Biochemist: The residue that stands out on this target, a DUF3617 domain-containing protein from Betaproteobacteria, is a phenylalanine surrounded by methionines.

The target sequence is: MRSIVMRFFCALLFINSASMAAGLVPQPGQWEITSEMQPEQKAMMSQMKPEMLKQMQQPNMHFDPKAGTIIMSSCLSKDKETSWQLMGHKQQKNCDMPKISNSGNTVIMDMQCHQPHPSAMHSVIQFSPSRDSYQFEHQIKAQDRTMTVKGSAKRLGDCK

The starting design, a 64-residue minibinder, is: MREKLIELLEILIKSVDDPEDKEYLRKILEEAKDGNVFAALASMPPKSRTMRVIRSLVLTISAS

Predicted structure:
Amino acid sequence: MRSIVMRFFCALLFINSASMAAGLVPQPGQWEITSEMQPEQKAMMSQMKPEMLKQMQQPNMHFDPKAGTIIMSSCLSKDKETSWQLMGHKQQKNCDMPKISNSGNTVIMDMQCHQPHPSAMHSVIQFSPSRDSYQFEHQIKAQDRTMTVKGSAKRLGDCK
Amino acid sequence: MREKLIELLEILIKSVDDPEDKEYLRKILEEAKDGNVFAALASMPPKSRTMRVIRSLVLTISAS
């Protein structure tokens, strides 16, 4: 009687855990975002005087030219505007609402901006199953320029 | 993000000596305050190599 109940219970647990799909948004909380520097940015920052580099550092934005990274932190609250801003990716005044599509743990966002100069962003965001981390790649087209921004983000805990 | 960009731009404006570079950064700062940095950077090409790299840095932060 005990072993039958234990086996049945374990089988139900495995079935439930296998069916969870990743959501469209990060979990609310305190986040650390790490962006990769472009080669020119890394070179410039590495040659910068220590006094200037120190002045550029902020509590929530750290430049690490040795690692070639920019480390930012912010609170994602549960309120509707913050969630919309994250789903819209950026608050851009002259841009259409981003077009969002989902496949598994991957979110694809396309944002088109208008007057006076057309530009676009194509974003691929890959979430962990629990949505407490993600990797991102943004392709930015502005006039005749294309630039790629890559990085990752992780949840550190609750907002303070 | 907008507040972090504004603070960075204010620091850079104070640190740069070239008047044309200061004016370029001031125009970027106005767009950042208006929430329009991403689109506006394409319309104001920098005239120095340093400002070209600074523009790319601002775009990287803005996209993050």

How do they meet?

Structural biologist: That residue is the target's Phe63, approached by the binder's first and fourth helices. The binder's third helix lies near target Met121 and Ile140. All these structures and effects on binding come from a prediction model, so they are plausible guesses, not measurements. Every mutation is in the binder, and each variant is compared with the reference, the best design so far.

Biochemist: Take leucine 8 to tyrosine with phenylalanine 38 to methionine. Leu8 lies against target Met56 and Phe63, and Phe38 against target Met111, Cys113, Met121 and Ile140.

Structural biologist: Predicted binding is much weaker. Tyr8 keeps its partners and adds target Met61, but Met38 hardly reaches the target. A flexible chain probably fills that hydrophobic patch less well than a broad ring.

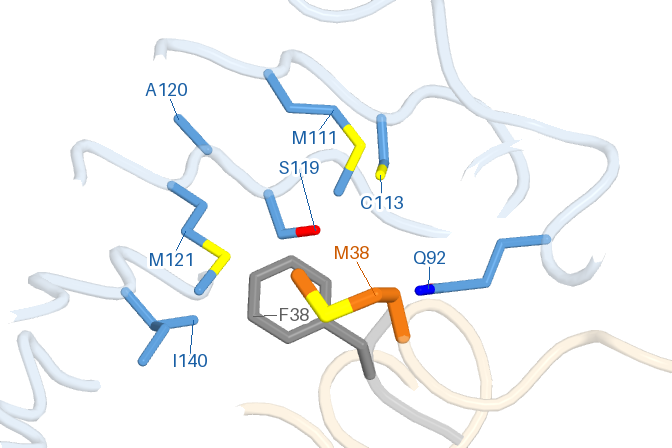
Phenylalanine 38 to methionine near target Met111, Cys113, Met121 and Ile140, with the old side chain gray, the new one orange and target residues blue. Dashes in these pictures mark polar contacts in a single prediction; the description keeps to bonds found in a majority of the models.

Biochemist: What about leucine 8 to alanine, asparagine 36 to leucine and leucine 59 to glutamine? Besides Leu8's contacts, Asn36 touches target Lys93 and Leu59 target Met147.

Structural biologist: That is computed to be very unfavorable. Leu36 shifts to target Asn94 and Gln59 stays on Met147, while Ala8 loses Met56 and Phe63. The missing hydrophobic bulk is a likely cause.

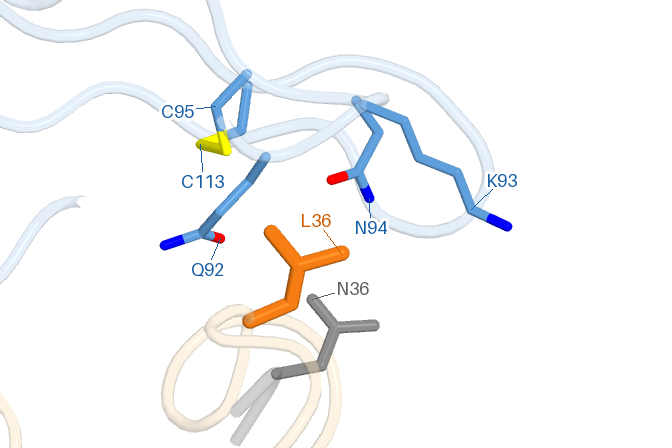
Asparagine 36 to leucine beside target Lys93 and Asn94.

Biochemist: And isoleucine 54 to valine with serine 62 to lysine? Ile54 rests on target Met44, and Ser62 has no consistent partner.

Structural biologist: Predicted binding is essentially unchanged, so the reference stays. Valine still reaches Met44, and Lys62 only grazes the target around His89.

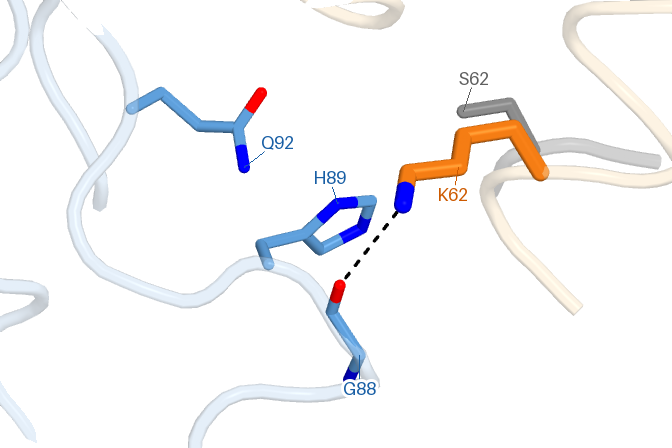
Serine 62 to lysine near target Gly88, His89 and Gln92.

Biochemist: Consider glutamate 7 to glutamine, alanine 39 to glycine and serine 64 to phenylalanine. Glu7 touches target Gln58, Ala39 skims the area around target His117, and Ser64 hydrogen-bonds to target Ser35 and touches Met72.

Structural biologist: Predicted binding is far weaker. Gln7 and Gly39 make only faint contact. Phe64 adds target Ile33, Phe136 and Val149 but gives up the hydrogen bond, and the binder's Ile61 loses target Ile70. The ring may displace the helix end.

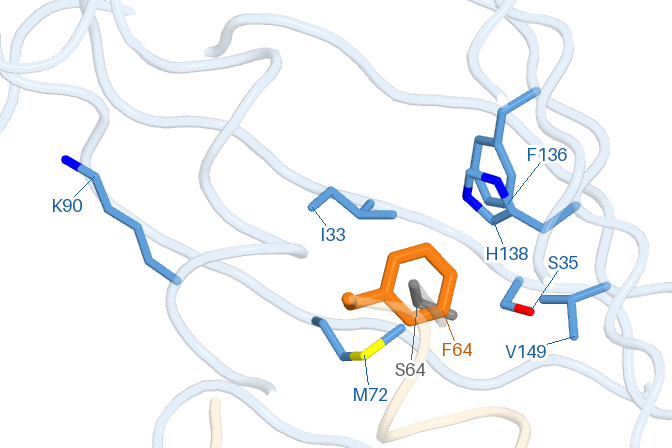
Serine 64 to phenylalanine among target Ile33, Ser35, Met72 and Phe136.

Biochemist: How about leucine 8 to proline, serine 43 to threonine and serine 64 to tryptophan? Ser43 touches target His117, and the others hold the partners already described.

Structural biologist: The combination is computed to be strongly unfavorable. Pro8 loses target Phe63, Thr43 loosens from His117, and Trp64 trades Ser35 and Met72 for Ile33 and Phe136. Proline also lacks the backbone hydrogen a helix needs, so it may distort the first helix.

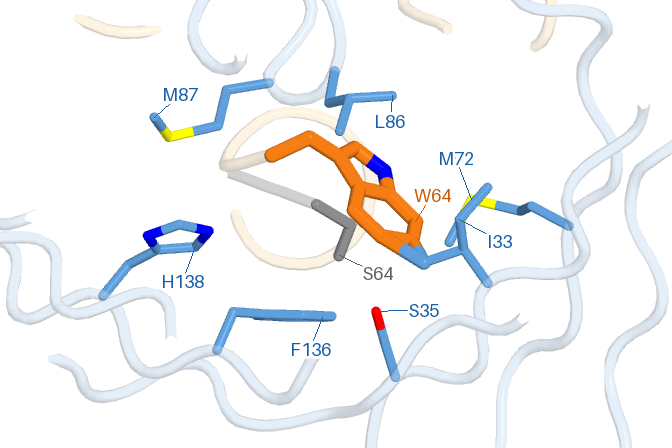
Serine 64 to tryptophan near target Ile33, Ser35 and Phe136.

Biochemist: Suppose we take lysine 4 to isoleucine, isoleucine 11 to histidine and alanine 42 to tyrosine. Lys4 hydrogen-bonds with target Gln58 and Ser73 and touches Asn60 and Met61. Ile11 meets target Gln55, and Ala42 brushes target Ala142.

Structural biologist: Predicted binding is about the same. Ile4 keeps its packing without the hydrogen bonds, while His11 and Tyr42 bond to the backbone of target Gln55 and Pro118, respectively. Gains and losses may cancel.

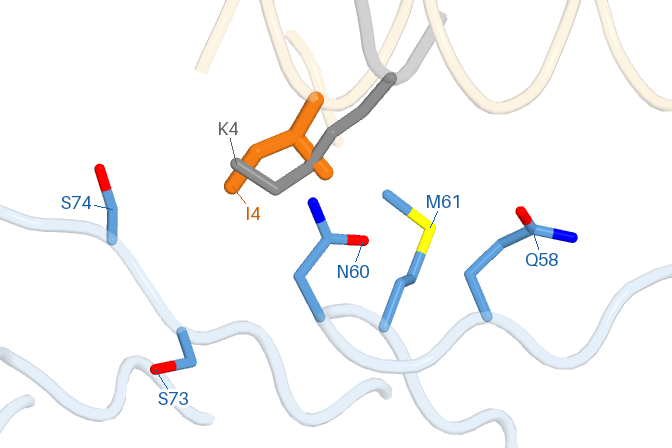
Lysine 4 to isoleucine beside target Gln58, Asn60 and Met61.

Biochemist: What of isoleucine 11 to methionine, arginine 55 to glutamine and isoleucine 61 to alanine? Ile11 touches target Gln55, Arg55 sits near the like-charged target Arg145, and Ile61 meets target Met61, Phe63 and Ile70.

Structural biologist: Predicted binding is much weaker. Met11 moves to target Gln58 and Gln55 removes the binder's repelling charge, but Ala61 retains only Met61. A gap over Phe63 and Ile70 probably outweighs any electrostatic relief.

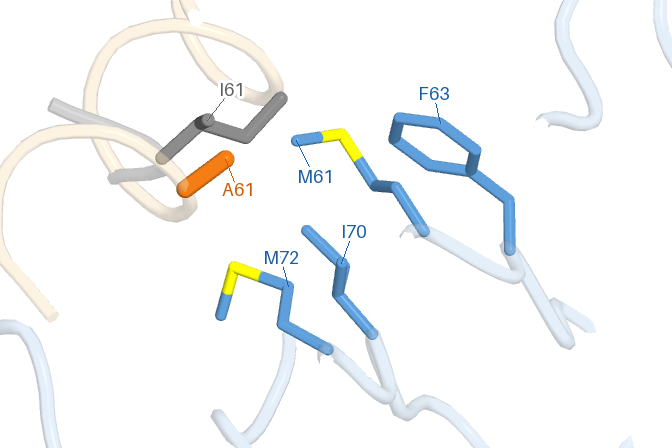
Isoleucine 61 to alanine facing target Met61, Phe63 and Ile70.

Biochemist: Then glutamate 7 to serine, leucine 12 to phenylalanine and alanine 63 to valine? Glu7 touches target Gln58 and Leu12 target Met56. Ala63 meets target Val149, and its backbone bonds to target His138.

Structural biologist: Predicted binding is stronger, and this variant becomes the reference. Ser7 makes little contact, but Phe12 spans target Met48, Met52 and Met56. Val63 keeps the backbone bond and adds packing against Met121, His138 and Ile140. Fuller hydrophobic coverage is the likely reason, though no single mutation can take the credit.

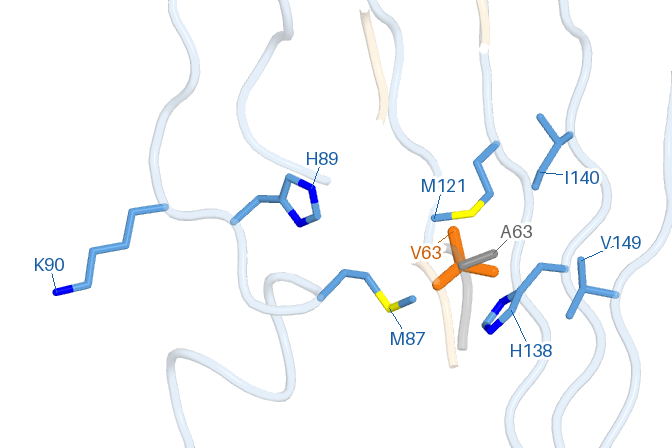
Alanine 63 to valine among target Met121, His138, Ile140 and Val149.

Biochemist: From there, phenylalanine 12 to tyrosine with leucine 57 to alanine? Phe12 covers those methionines, and Leu57 touches target Gln41, Met45 and Phe63.

Structural biologist: This pair is computed to be highly unfavorable, and the binder shifts position. Tyr12 keeps only Met56, and Ala57 only Phe63. A hydroxyl among methionines and a shortened central side chain could both contribute.

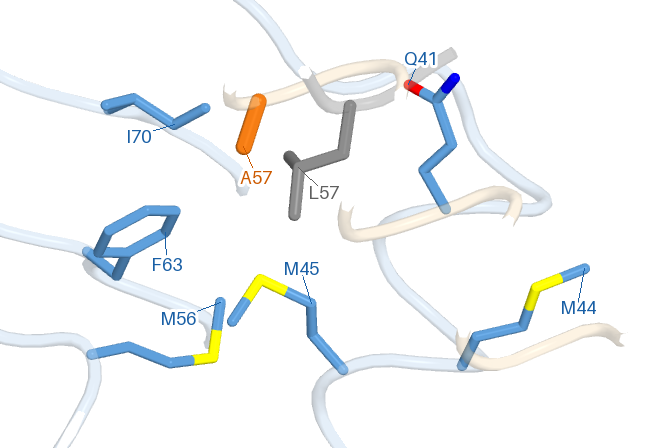
Leucine 57 to alanine near target Gln41, Met45 and Phe63.

Biochemist: What happens with leucine 59 to glutamate and valine 63 to asparagine? Leu59 rests on target Met147, and Val63 occupies the patch by target His138.

Structural biologist: Predicted binding barely moves, and neither is kept. Glu59 stays on Met147 and forms a salt bridge with target Arg145. Asn63 keeps the backbone bond but sheds the packing, so the charge pair may offset that loss.

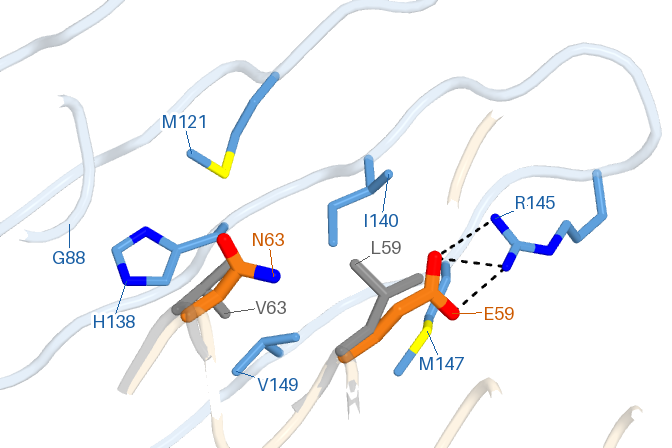
Valine 63 to asparagine and leucine 59 to glutamate, with target His138, Arg145 and Met147.

Biochemist: And serine 15 to glycine with leucine 57 to glutamine? Ser15 touches target Met52, and Leu57 lies against Gln41, Met45 and Phe63.

Structural biologist: Predicted binding is weaker. Gly15 nearly loses Met52, and Gln57 hydrogen-bonds to Gln41 but leaves Phe63. An amide probably suits this largely nonpolar spot poorly, and glycine may loosen the first helix.

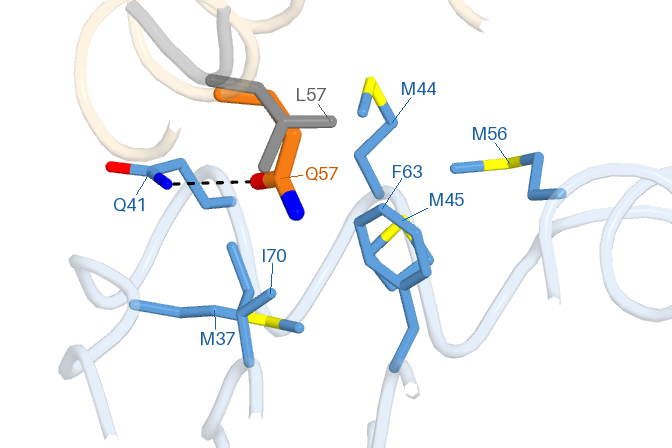
Leucine 57 to glutamine beside target Gln41, Met45 and Phe63.

Biochemist: Consider phenylalanine 12 to leucine, leucine 57 to phenylalanine and isoleucine 61 to valine. Phe12 covers the target's methionine cluster, while Leu57 and Ile61 share target Phe63.

Structural biologist: These are computed to be unfavorable together. Phe57 reaches further, adding target Met37, Met44 and Ile70, but Val61 loses Phe63 and Ile70, and Leu12 merely brushes Met52. The larger ring apparently cannot make up for the smaller side chains, or crowds them.

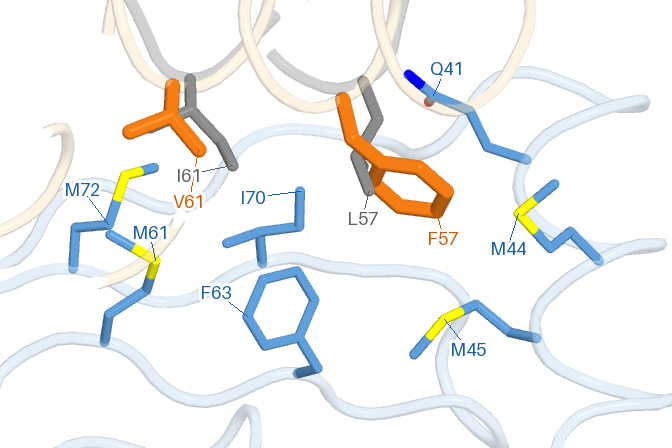
Leucine 57 to phenylalanine and isoleucine 61 to valine around target Met61, Phe63 and Ile70.

Biochemist: How about alanine 39 to methionine with valine 63 to isoleucine? Ala39 skims target Gln92, Cys95 and Gln115, and Val63 sits against Met121, His138, Ile140 and Val149.

Structural biologist: The pair is computed to be neutral. Ile63 keeps most of that packing. Met39 reaches target Met111, Cys113 and Met121, but the binder's Phe38 loses Cys113 and Ile140, suggesting that these neighbors compete for one surface.

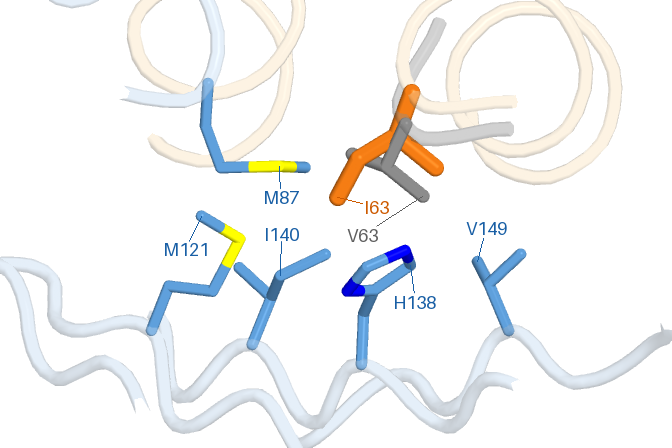
Valine 63 to isoleucine near target His138, Ile140 and Val149.

Biochemist: Take alanine 42 to glycine, arginine 52 to methionine and serine 56 to lysine. Ala42 now touches target Ala142 and shares a backbone bond with Gln143. Arg52 is near target Arg145, and Ser56 hydrogen-bonds to target Gln41 through both side chain and backbone.

Structural biologist: Predicted binding comes out weaker. The binder's Met52 finds no steady partner, and Gly42 loses its hold. Lys56 gains a salt bridge to target Glu40 but drops the side-chain bond to Gln41. Those lost hydrogen bonds may matter more than the better charges.

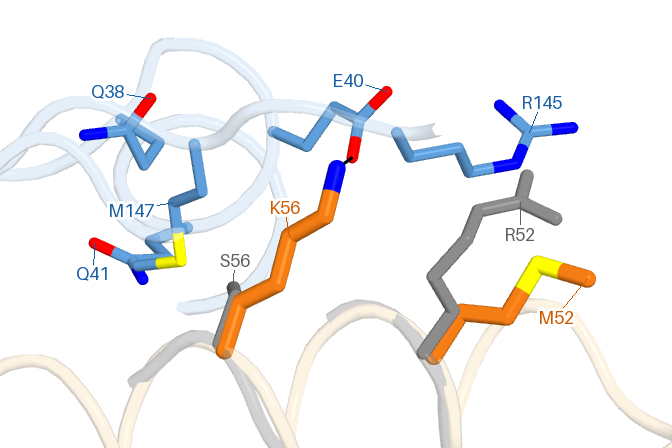
Serine 56 to lysine and arginine 52 to methionine, with target Glu40, Gln41 and Arg145.

Biochemist: What about serine 56 to asparagine with valine 63 to tyrosine? Ser56 holds target Gln41, and Val63 fills the patch by target Ile140 and Val149.

Structural biologist: That is computed to be unfavorable. Asn56 also lacks the side-chain bond to Gln41, and Tyr63 leaves Ile140 and Val149 for target Met87 and His89. Both replacements may be too large for their sites.

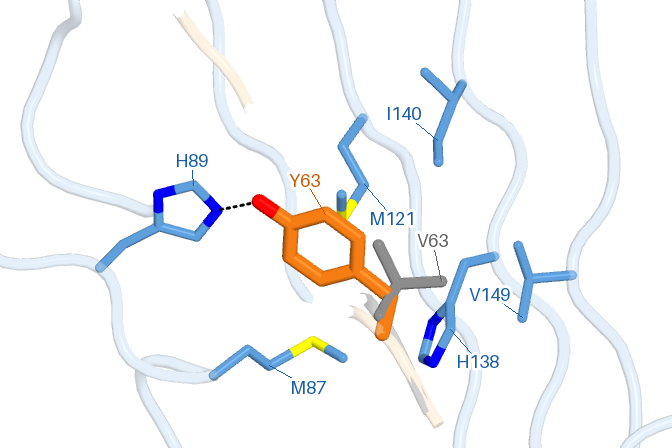
Valine 63 to tyrosine among target Met87, His89, Met121 and His138.

Biochemist: And valine 37 to alanine with alanine 39 to glycine? Val37 has no regular target contact, and Ala39 only skims the area around target Gln92.

Structural biologist: Predicted binding is stronger, making this the new reference. Both new residues scarcely touch the target, but the binder's Glu31 now hydrogen-bonds to target His117, Gly35 pairs its backbone with target Lys93, and Phe38 adds target Gln92. Smaller side chains may let this region settle closer. Gly39 also appears in an earlier variant with far weaker predicted binding, so the accompanying residues evidently matter.

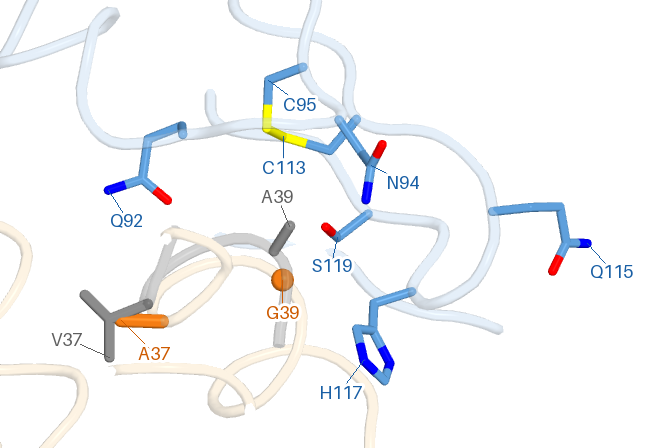
Alanine 39 to glycine and valine 37 to alanine near target Gln92, His117 and Ser119.

Biochemist: What of arginine 2 to glutamate, methionine 44 to lysine and leucine 57 to isoleucine? Arg2 has no steady partner, the binder's Met44 touches target His117, and Leu57 meets target Gln41 and Phe63.

Structural biologist: Predicted binding is weaker. Glu2 grazes the target near Lys90, Lys44 moves to target Gln143, and Ile57 exchanges Phe63 for Met45. The binder's Glu31 and Ser43 also lose their bonds to His117. Either the altered branching at 57 or the loosening around His117 could be responsible.

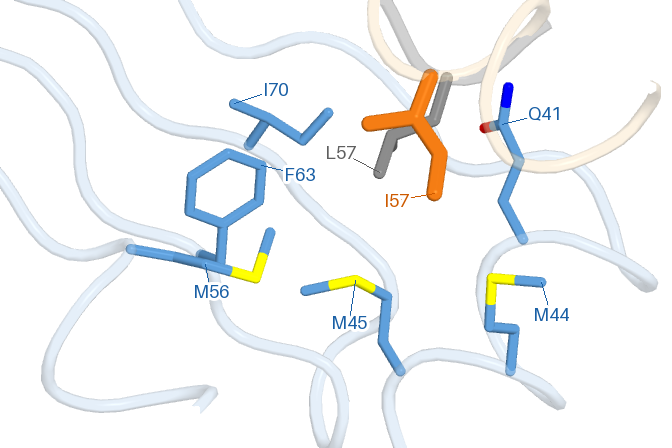
Leucine 57 to isoleucine beside target Gln41, Met45 and Phe63.

Biochemist: Which design is best overall?

Structural biologist: The one carrying Ser7, Phe12, Ala37, Gly39 and Val63. Its predicted binding is stronger than the starting design's, and its interface is modelled with confidence.

Its sequence is: MREKLISLLEIFIKSVDDPEDKEYLRKILEEAKDGNAFGALASMPPKSRTMRVIRSLVLTISVS

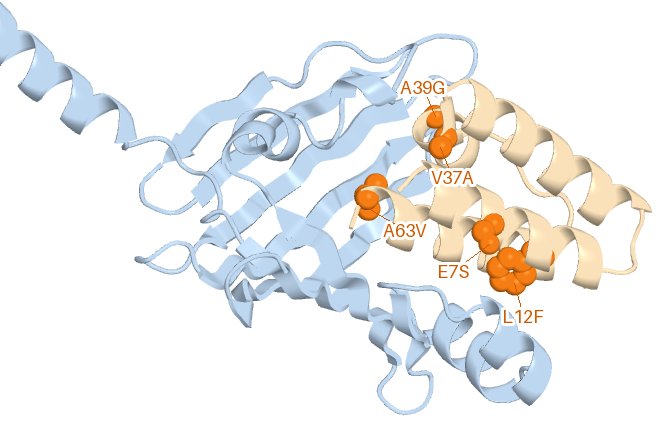
The final complex, with the target pale blue, the binder pale orange and side chains that differ from the start as orange spheres.

Biochemist: So what does this target want from a binder?

Structural biologist: Since the mutations come in groups, each preference is an inference. The predictions favor well-fitted hydrophobic side chains: Leu8, Leu57 and Ile61 around target Phe63, Phe12 across the methionine cluster, and Phe38 and a modest residue such as Val63 against target Met121 and Ile140. They favor small hydrogen-bonding serines at binder positions 56 and 64, facing target Gln41 and Ser35, and the compact pair Ala37 and Gly39.

They disfavor shrinking the hydrophobic anchors, proline in the first helix, and large rings at 64 or tyrosine at 63. Every variant replacing Leu8 or Leu57 has weaker predicted binding, and new salt bridges bring no computed gain when packing or hydrogen bonds are lost alongside them.